A phenylalanine in the loop trailing the last helix was the only aromatic residue at this binding site, on a four helix bundle protein from Crocinitomix. The rest of the site comprised its loop neighbours and a helical surface of mixed hydrophobic and polar side chains. The binder was a nanobody of 113 residues. All structures and binding effects here were computed, and only experiments could confirm them.

Target sequence: MNLNKALLQSKIETRYHSRELIKAVFIATENFLKADQEQFGPLLRKKALGISSYLTHGTVKSNVEEQKEDFIIVMGELRELLKLITIANHLGYTSDKDKAIVRLGISTLINSLDKLVILLGGFEPKS

Starting nanobody: QVQLQESGGGLVQAGGSLRLSCAASGNELGQFAMGWYRQAPGKEREFVAAINVDGITGYADSVKGRFTISRDNAKNTVYLQMNSLKPEDTAVYYCASWFVGYWGQGTQVTVSS

Here is the predicted structure of the unmutated complex.
């Protein structure tokens, strides 16, 4: 498989997984087990939408280094989303099942994004 | 939190081999991509090799055919087999994880003529 085809396929897969993560987060927040006094629902949904938007923005750039910089930001945002769903679950807003589905969506997207970055030649992680 | 620990560096003669290890711990999401980077005195840090959880690998042109990256997902450990070493490979080698943005402490590799 040539590099250009592998990159295109990896970008398509990564965008697909970002949409699946959005679905998981919207379902988890609709299924909240108690009234949302901490505003986790809006925060989680906004984060998931922003991750997908930023990811898509990065995948359409032509400059390789700009793409990588955007993907570093996306990985940081995914780390924050994990923290928020974990806190929401600890406080009793999400079921263990819904947290697990969101965590799986995060892990799947990270693995897809890692492959994309490897195909772009790797990058130095930010400190 | 993820912690990275490199090992396996040392002094070796040109043409020799070394195997570096990087163990990652504390990852709540399971396993993720790991990479090796190196920095020679007076030079910028450069990419060497990386591998994701599915075994997709990438290499810098300068090491292709000589270095092999692999991983043991059960141990969350990544290995760098370095064969046919050249004096130009002398550097501090760092393990890194792209998700957490941390570098290991580095392990010195010295290749003598």
């Amino acid at each position: 498989m040539n590099l250009n085809k592998a990159l295109l396929q990896s970008k398509i897969e990564t965008r697909y997984h970002s949409r699946e993560l959005i679905k998981a987060v919207f379902i988890a927040t609709e299924n909240f087990l108690k009234a949302d006094q901490e505003q986790f629902g809006p925060l989680l949904r906004k984060k998931a939408l922003g991750i997908s938007s930023y990811l898509t923005h990065g995948t359409v750039k032509s400059n390789v280094e700009e793409q990588k910089e955007d993907f570093i930001i996306v990985m940081g945002e995914l780390r924050e989303l994990l923290k928020l769903i974990t806190i929401a679950n600890h406080l009793g807003y999400t079921s263990d099942k819904d947290k697990a589905i969101v965590r799986l969506g995060i892990s799947t997207l990270i693995n897809s994004l890692d492959k994309l970055v490897i195909l772009l030649g790797g990058f130095e992680p930010k400190s | 939190q993820v912690q990275l620990q490199e090992s396996g560096g040392g002094l070796v003669q040109a043409g020799g081999s070394l195997r570096l290890s990087c163990a990652a711990s504390g990852n709540e999401l399971g396993q993720f991509a790991m990479g090796w980077y190196r920095q020679a005195p007076g030079k910028e840090r450069e990419f060497v090799a990386a591998i994701n959880v599915d075994g997709i690998t990438g290499y810098a042109d300068s090491v292709k055919g000589r270095f092999t990256i692999s991983r043991d997902n059960a141990k969350n450990t990544v290995y760098l087999q370095m064969n046919s070493l050249k004096p130009e490979d002398t550097a501090v080698y760092y393990c890194a994880s792209w998700f957490v943005g941390y570098w290991g402490q580095g392990t010195q590799v010295t290749v003598s003529s």

Numbering runs sequentially along each chain and follows no antibody scheme. In the starting model, the nanobody's CDR1 and CDR2 lay along the target's last helix, CDR3 bridged that helix and a neighbouring one, and framework aromatics met the trailing loop. Each design was made from the running best, initially the starting nanobody, and compared with it.

## Design 1: position 56

Changing I to S at position 56, in CDR2, was expected to hurt binding. The isoleucine had rested against the target's K115, whereas the serine variant could not be placed reliably on the target. Serine probably offered too little hydrocarbon to cover the lysine's long stem.

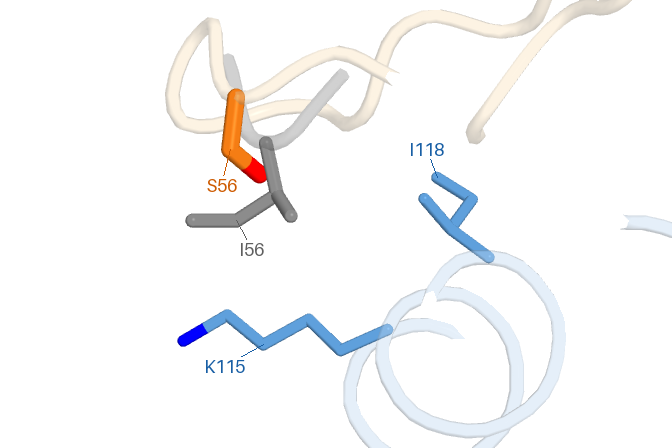
I to S at position 56 near the target's K115 and I118, with the old side chain gray, the new one orange and target residues blue. Only one of the repeated predictions is pictured each time, with dashes for its possible hydrogen bonds; the discussion ignores those that don't recur across predictions.

## Design 2: position 29

With L to Y at position 29, in CDR1, computed binding stayed about the same. Tyrosine touched the target's L82 just as leucine had, while the nanobody's W98 lost contact with the target's M75. The larger ring found no new partner, and leucine was retained.

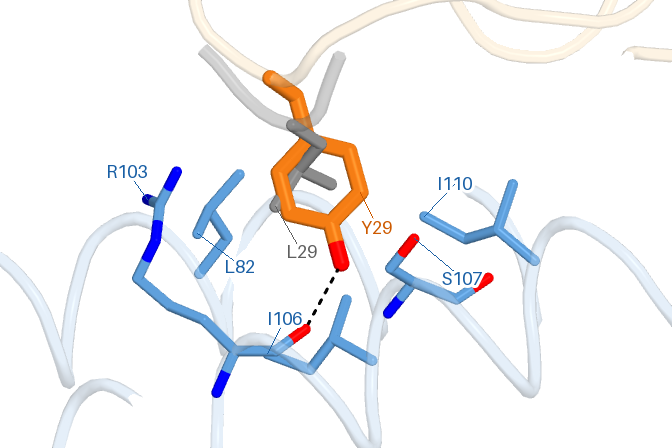
L to Y at position 29, with the target's L82, R103, I106, S107 and I110.

## Design 3: position 56

The design with I to W at position 56 was predicted to bind worse. Tryptophan kept the contact with the target's K115 and also reached L119, so the contacts did not explain the loss. With both a smaller and a larger replacement faring worse, isoleucine stayed.

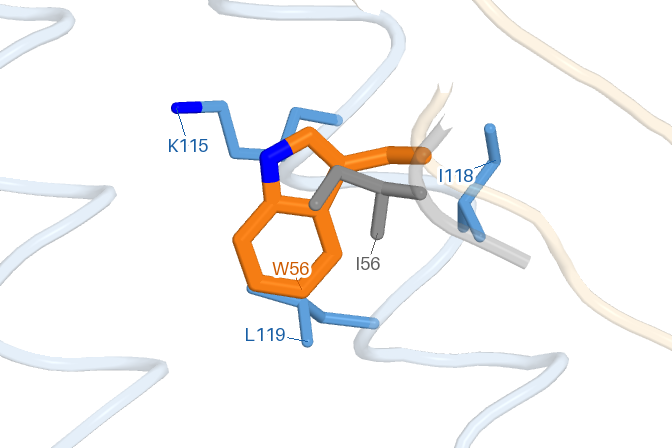
I to W at position 56, with the target's K115, I118 and L119.

## Design 4: position 53

Substituting V to T at position 53, in CDR2, was expected to reduce affinity. Valine had leaned on the target's N111, but threonine yielded no trustworthy model of the complex. The two have nearly the same shape, which suggested that a hydroxyl was a poor trade for a methyl here, even beside a polar partner.

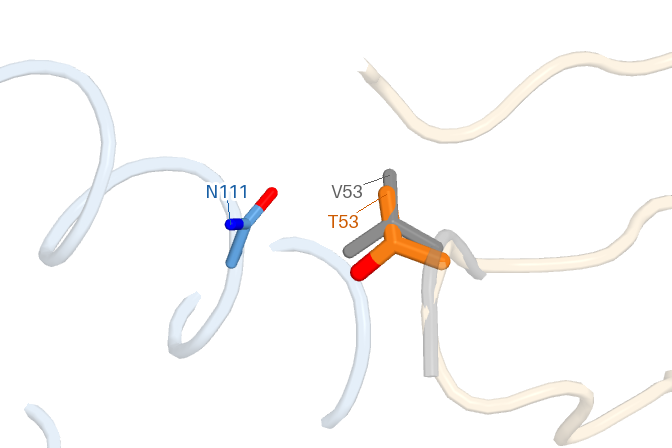
V to T at position 53, beside the target's N111.

## Design 5: position 33

Computed binding went down sharply with A to K at position 33, in CDR1. Alanine had sat against the target's D114 and hydrogen bonded to it through the backbone. Lysine might in principle pair with an aspartate, but this variant had no dependable binding position. There was probably no room for so long a side chain.

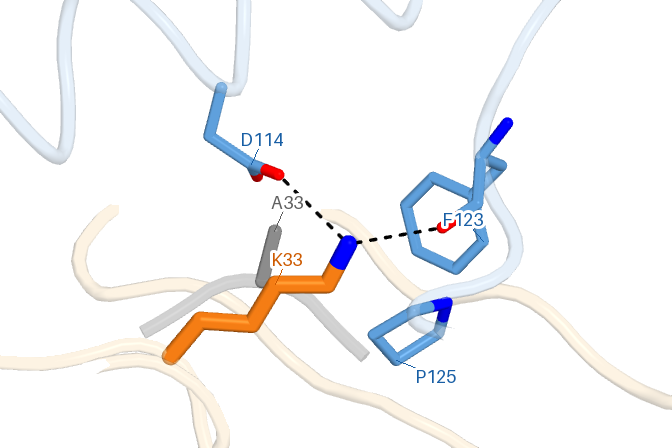
A to K at position 33, with the target's D114, F123 and P125.

## Design 6: position 33

A change of A to H at position 33 was also predicted to bind far worse. Again, no reliable complex replaced the one in which alanine met the target's D114. Similar results from a flexible chain and a compact ring pointed to size as the likely problem. The starting nanobody remained the running best.

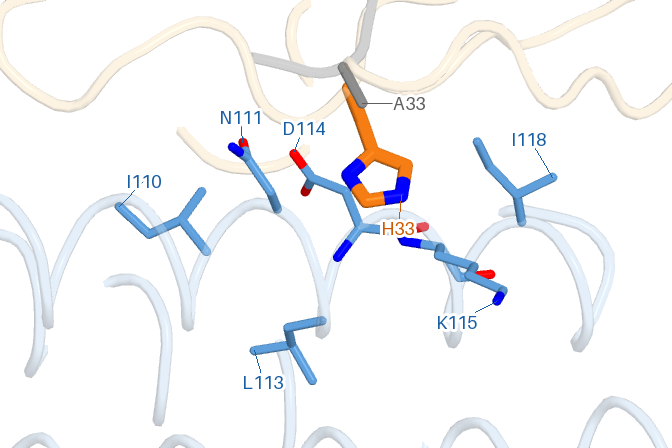
A to H at position 33, laid onto the earlier design's pose, with the target's I110, N111, L113, D114, K115 and I118.

## Design 7: positions 29, 33 and 53

This design combined L to F at position 29, A to G at position 33 and V to I at position 53, and the modelled interaction got stronger. Where leucine had touched only the target's L82, phenylalanine also lay against I106, S107 and I110, and its backbone hydrogen bonded to R103. Glycine gave up alanine's packing against the target's D114 but preserved the backbone hydrogen bond.

Isoleucine stayed against the target's N111 and added a backbone hydrogen bond to it. The nanobody's N52 and D54 also gained hydrogen bonds to that asparagine, and its W98 reached the target's I72. Broader hydrophobic cover and a closer polar fit may both have contributed, but no substitution could be credited alone. All three were carried forward in the new running best.

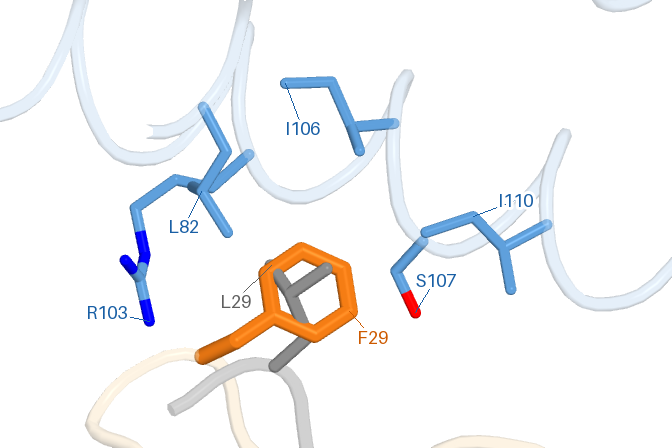
L to F at position 29, with the target's L82, R103, I106, S107 and I110.

## Design 8: position 53

Replacing the new residue, I to T at position 53, was expected to hurt binding greatly. Isoleucine had provided both packing and a backbone hydrogen bond at the target's N111, and with threonine the placement of the nanobody became uncertain. As in design 4, the position appeared to prefer a wholly nonpolar side chain.

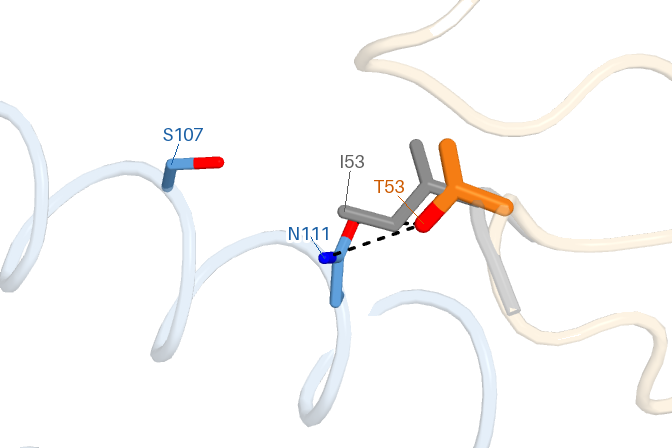
I to T at position 53, with the target's S107 and N111.

## Design 9: position 99

The modelled interaction got much weaker with F to L at position 99, in CDR3. Phenylalanine had spanned two target helices, touching L78, R79 and I110, with a backbone hydrogen bond to R79. Leucine gave no convincing bound arrangement. Hydrophobicity alone seemed insufficient, perhaps because it took a broad, flat ring to fill this space.

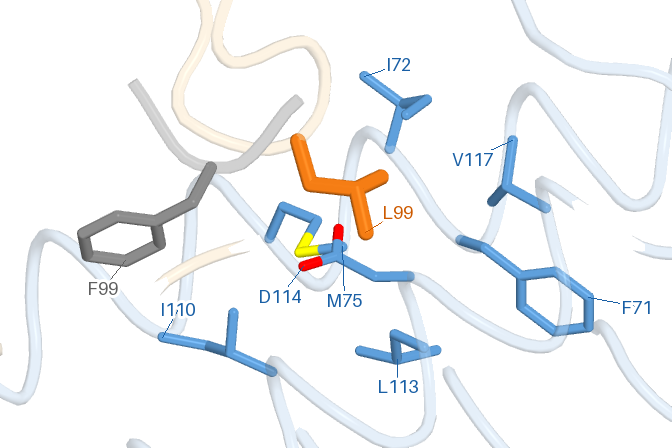
F to L at position 99, laid onto the earlier design's pose, with the target's F71, I72, M75, I110, L113, D114 and V117.

## Design 10: positions 29, 31 and 52

Together, F to L at position 29, Q to K at position 31 and N to D at position 52 were expected to reduce affinity substantially. Leucine still met the target's L82, I106 and S107, but lost I110 and the backbone hydrogen bond to R103. Position 31, in CDR1, stayed peripheral, with glutamine grazing the target's S107 and lysine grazing N111.

In CDR2, asparagine's hydrogen bond to the target's N111 gave way to an aspartate lying against the target's D114, a potentially repulsive pairing. The nanobody's D54 also lost its bond to N111, and its W98 left the target's I72 and I118. The loss could not be assigned to any one substitution, and none was kept.

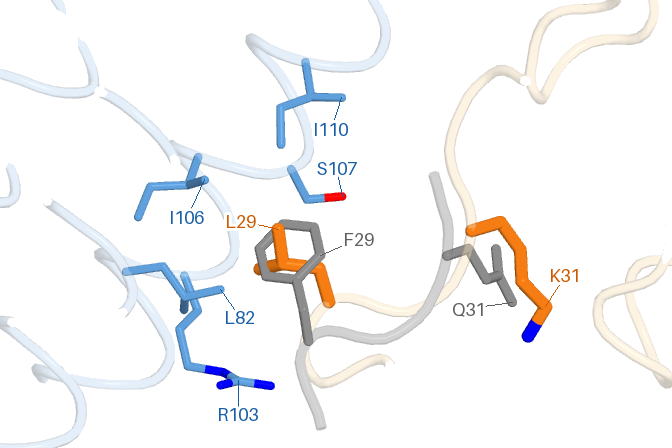
F to L at position 29 and Q to K at position 31, with the target's L82, R103, I106, S107 and I110.

## Design 11: position 52

On its own, N to S at position 52 sent computed binding far down. Serine sat against the target's D114 and lacked asparagine's hydrogen bond to N111. Yet the nanobody's D54 gained a salt bridge to the target's K115, and its W98 a hydrogen bond to the target's D114. These contacts did not readily account for so large a drop.

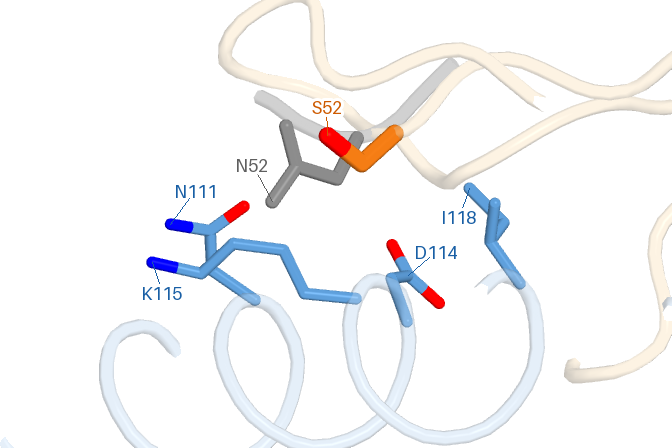
N to S at position 52, with the target's N111, D114, K115 and I118.

## Design 12: position 100

The design carrying V to H at position 100, in CDR3, was predicted to bind better. Both residues only brushed the target's R79, so any benefit was probably indirect. In CDR1, F29 gained packing against the target's R103, and F32 against the target's S107 and I110.

Meanwhile, the nanobody's E28 and N52 lost their hydrogen bonds to the target's R103 and N111, respectively, and its A50 left the target's I118. Closer seating of the CDR1 rings may have outweighed these losses. This design became the running best.

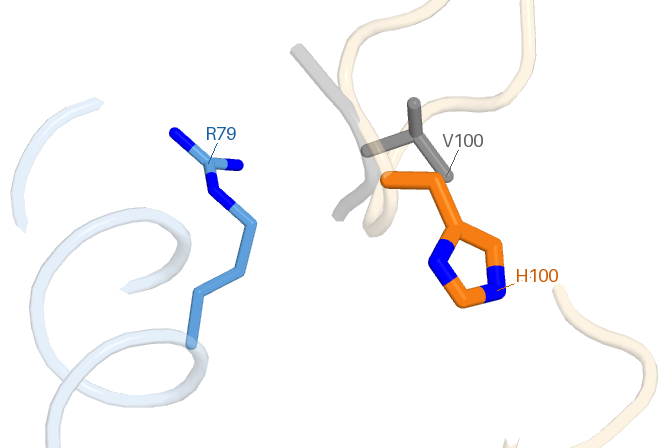
V to H at position 100, beside the target's R79.

## Design 13: position 52

A substitution of N to T at position 52 was expected to enhance affinity greatly. Asparagine by then rested on the target's I118, whereas threonine settled against D114 and K115. The nanobody's A50 regained the target's I118 and its D54 formed a salt bridge with K115, although framework Y37 lost contact with the target's P125.

Serine had produced the same salt bridge and fared poorly, so that pairing was unlikely to be the whole explanation. Threonine's extra methyl may have filled space beside the target's K115 that serine left open, though the two were tried with different residues at position 100. Threonine was carried forward in the new running best.

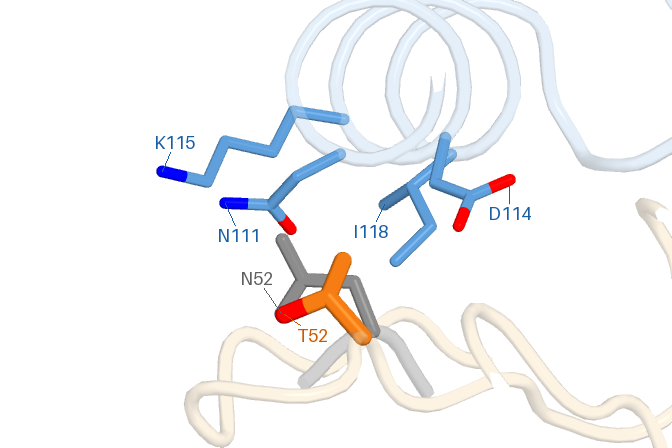
N to T at position 52, with the target's N111, D114, K115 and I118.

## Design 14: position 29

With F to Y at position 29, the modelled interaction became far weaker. Tyrosine kept the target's L82 and R103 but lost I106, S107 and I110. In the framework, Y37 traded packing against the target's F123 for P125, and F47 came away from the target's G121 and G122.

The hydroxyl probably kept the ring out of the largely hydrophobic patch. That reading also fitted design 2, where tyrosine had merely matched a leucine that did not reach into the patch either.

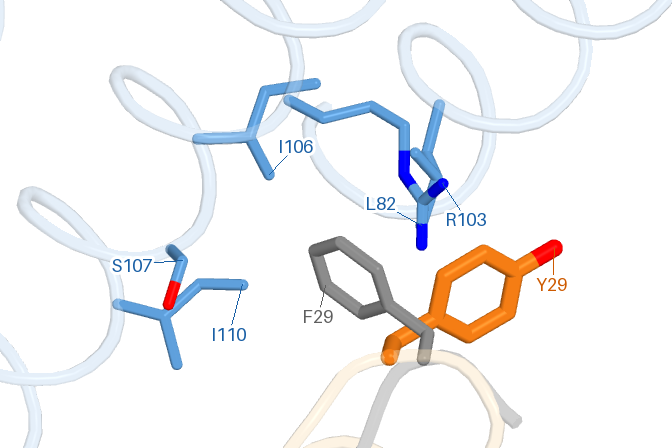
F to Y at position 29, with the target's L82, R103, I106, S107 and I110.

## Design 15: position 96

Changing A to F at position 96, in CDR3, was predicted to hurt binding severely. Both side chains touched the target's P125. The nanobody's Y37 and W98 gained hydrogen bonds to the backbone of the target's E124 and F123, respectively. However, framework W103 lost its bond to the backbone of the target's P125, and CDR1's F32 left the target's S107. The bulky ring may have displaced the trailing loop without finding a new partner.

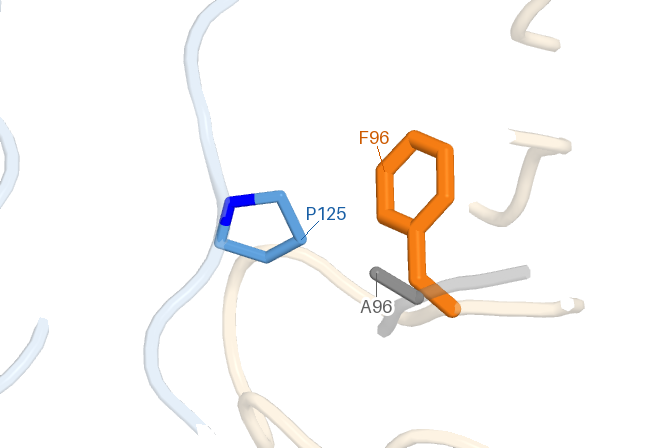
A to F at position 96, beside the target's P125.

## Design 16: position 33

Computed binding fell steeply with G to H at position 33. Glycine had hydrogen bonded through its backbone to the target's D114, while histidine left the nanobody without a credible placement. This echoed designs 5 and 6 and again suggested a tight space.

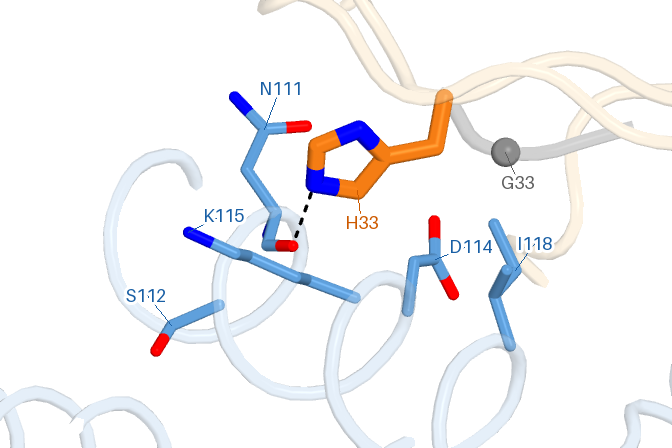
G to H at position 33, with the target's N111, S112, D114, K115 and I118.

## The resulting nanobody

Design 13 was the best overall, with a confidently modelled interface, and was predicted to bind far better than the starting nanobody. It carried L to F at position 29, A to G at position 33, N to T at position 52, V to I at position 53 and V to H at position 100.

Final sequence: QVQLQESGGGLVQAGGSLRLSCAASGNEFGQFGMGWYRQAPGKEREFVAAITIDGITGYADSVKGRFTISRDNAKNTVYLQMNSLKPEDTAVYYCASWFHGYWGQGTQVTVSS

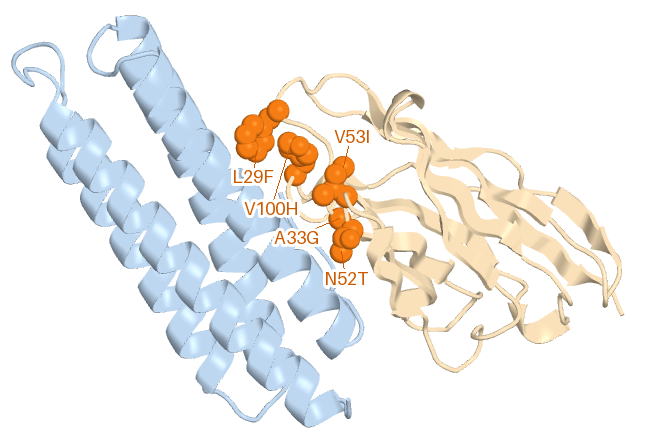
The whole final complex, with the target pale blue, the nanobody pale orange and the side chains that differ from the start as orange spheres.

## What the target wants from a binder

On the helices, the predictions favored phenylalanine at binder positions 29 and 99, covering the hydrophobic surface around the target's L82 and I110. The binder's F32 joined them on I110, and its W98 linked the target's V117 and I118 to the trailing loop. Histidine was preferred to valine at position 100, probably for indirect reasons.

Along the target's N111, D114 and K115, the models favored a close fit from modest side chains. That meant glycine or alanine at position 33, threonine at 52, and isoleucine at 53 and 56, with the binder's D54 pairing with K115. The target's trailing loop was held by framework Y37, F47 and W103, with a salt bridge from R45 to the target's E124 and a small alanine at binder position 96. Those framework residues, like F32, D54 and W98, were never varied, so their roles rested on modelled contacts alone.

The predictions argued against bulk at binder positions 33 and 96, tyrosine in place of phenylalanine at 29, serine at 52, threonine at 53, serine or tryptophan at 56, and leucine at 99.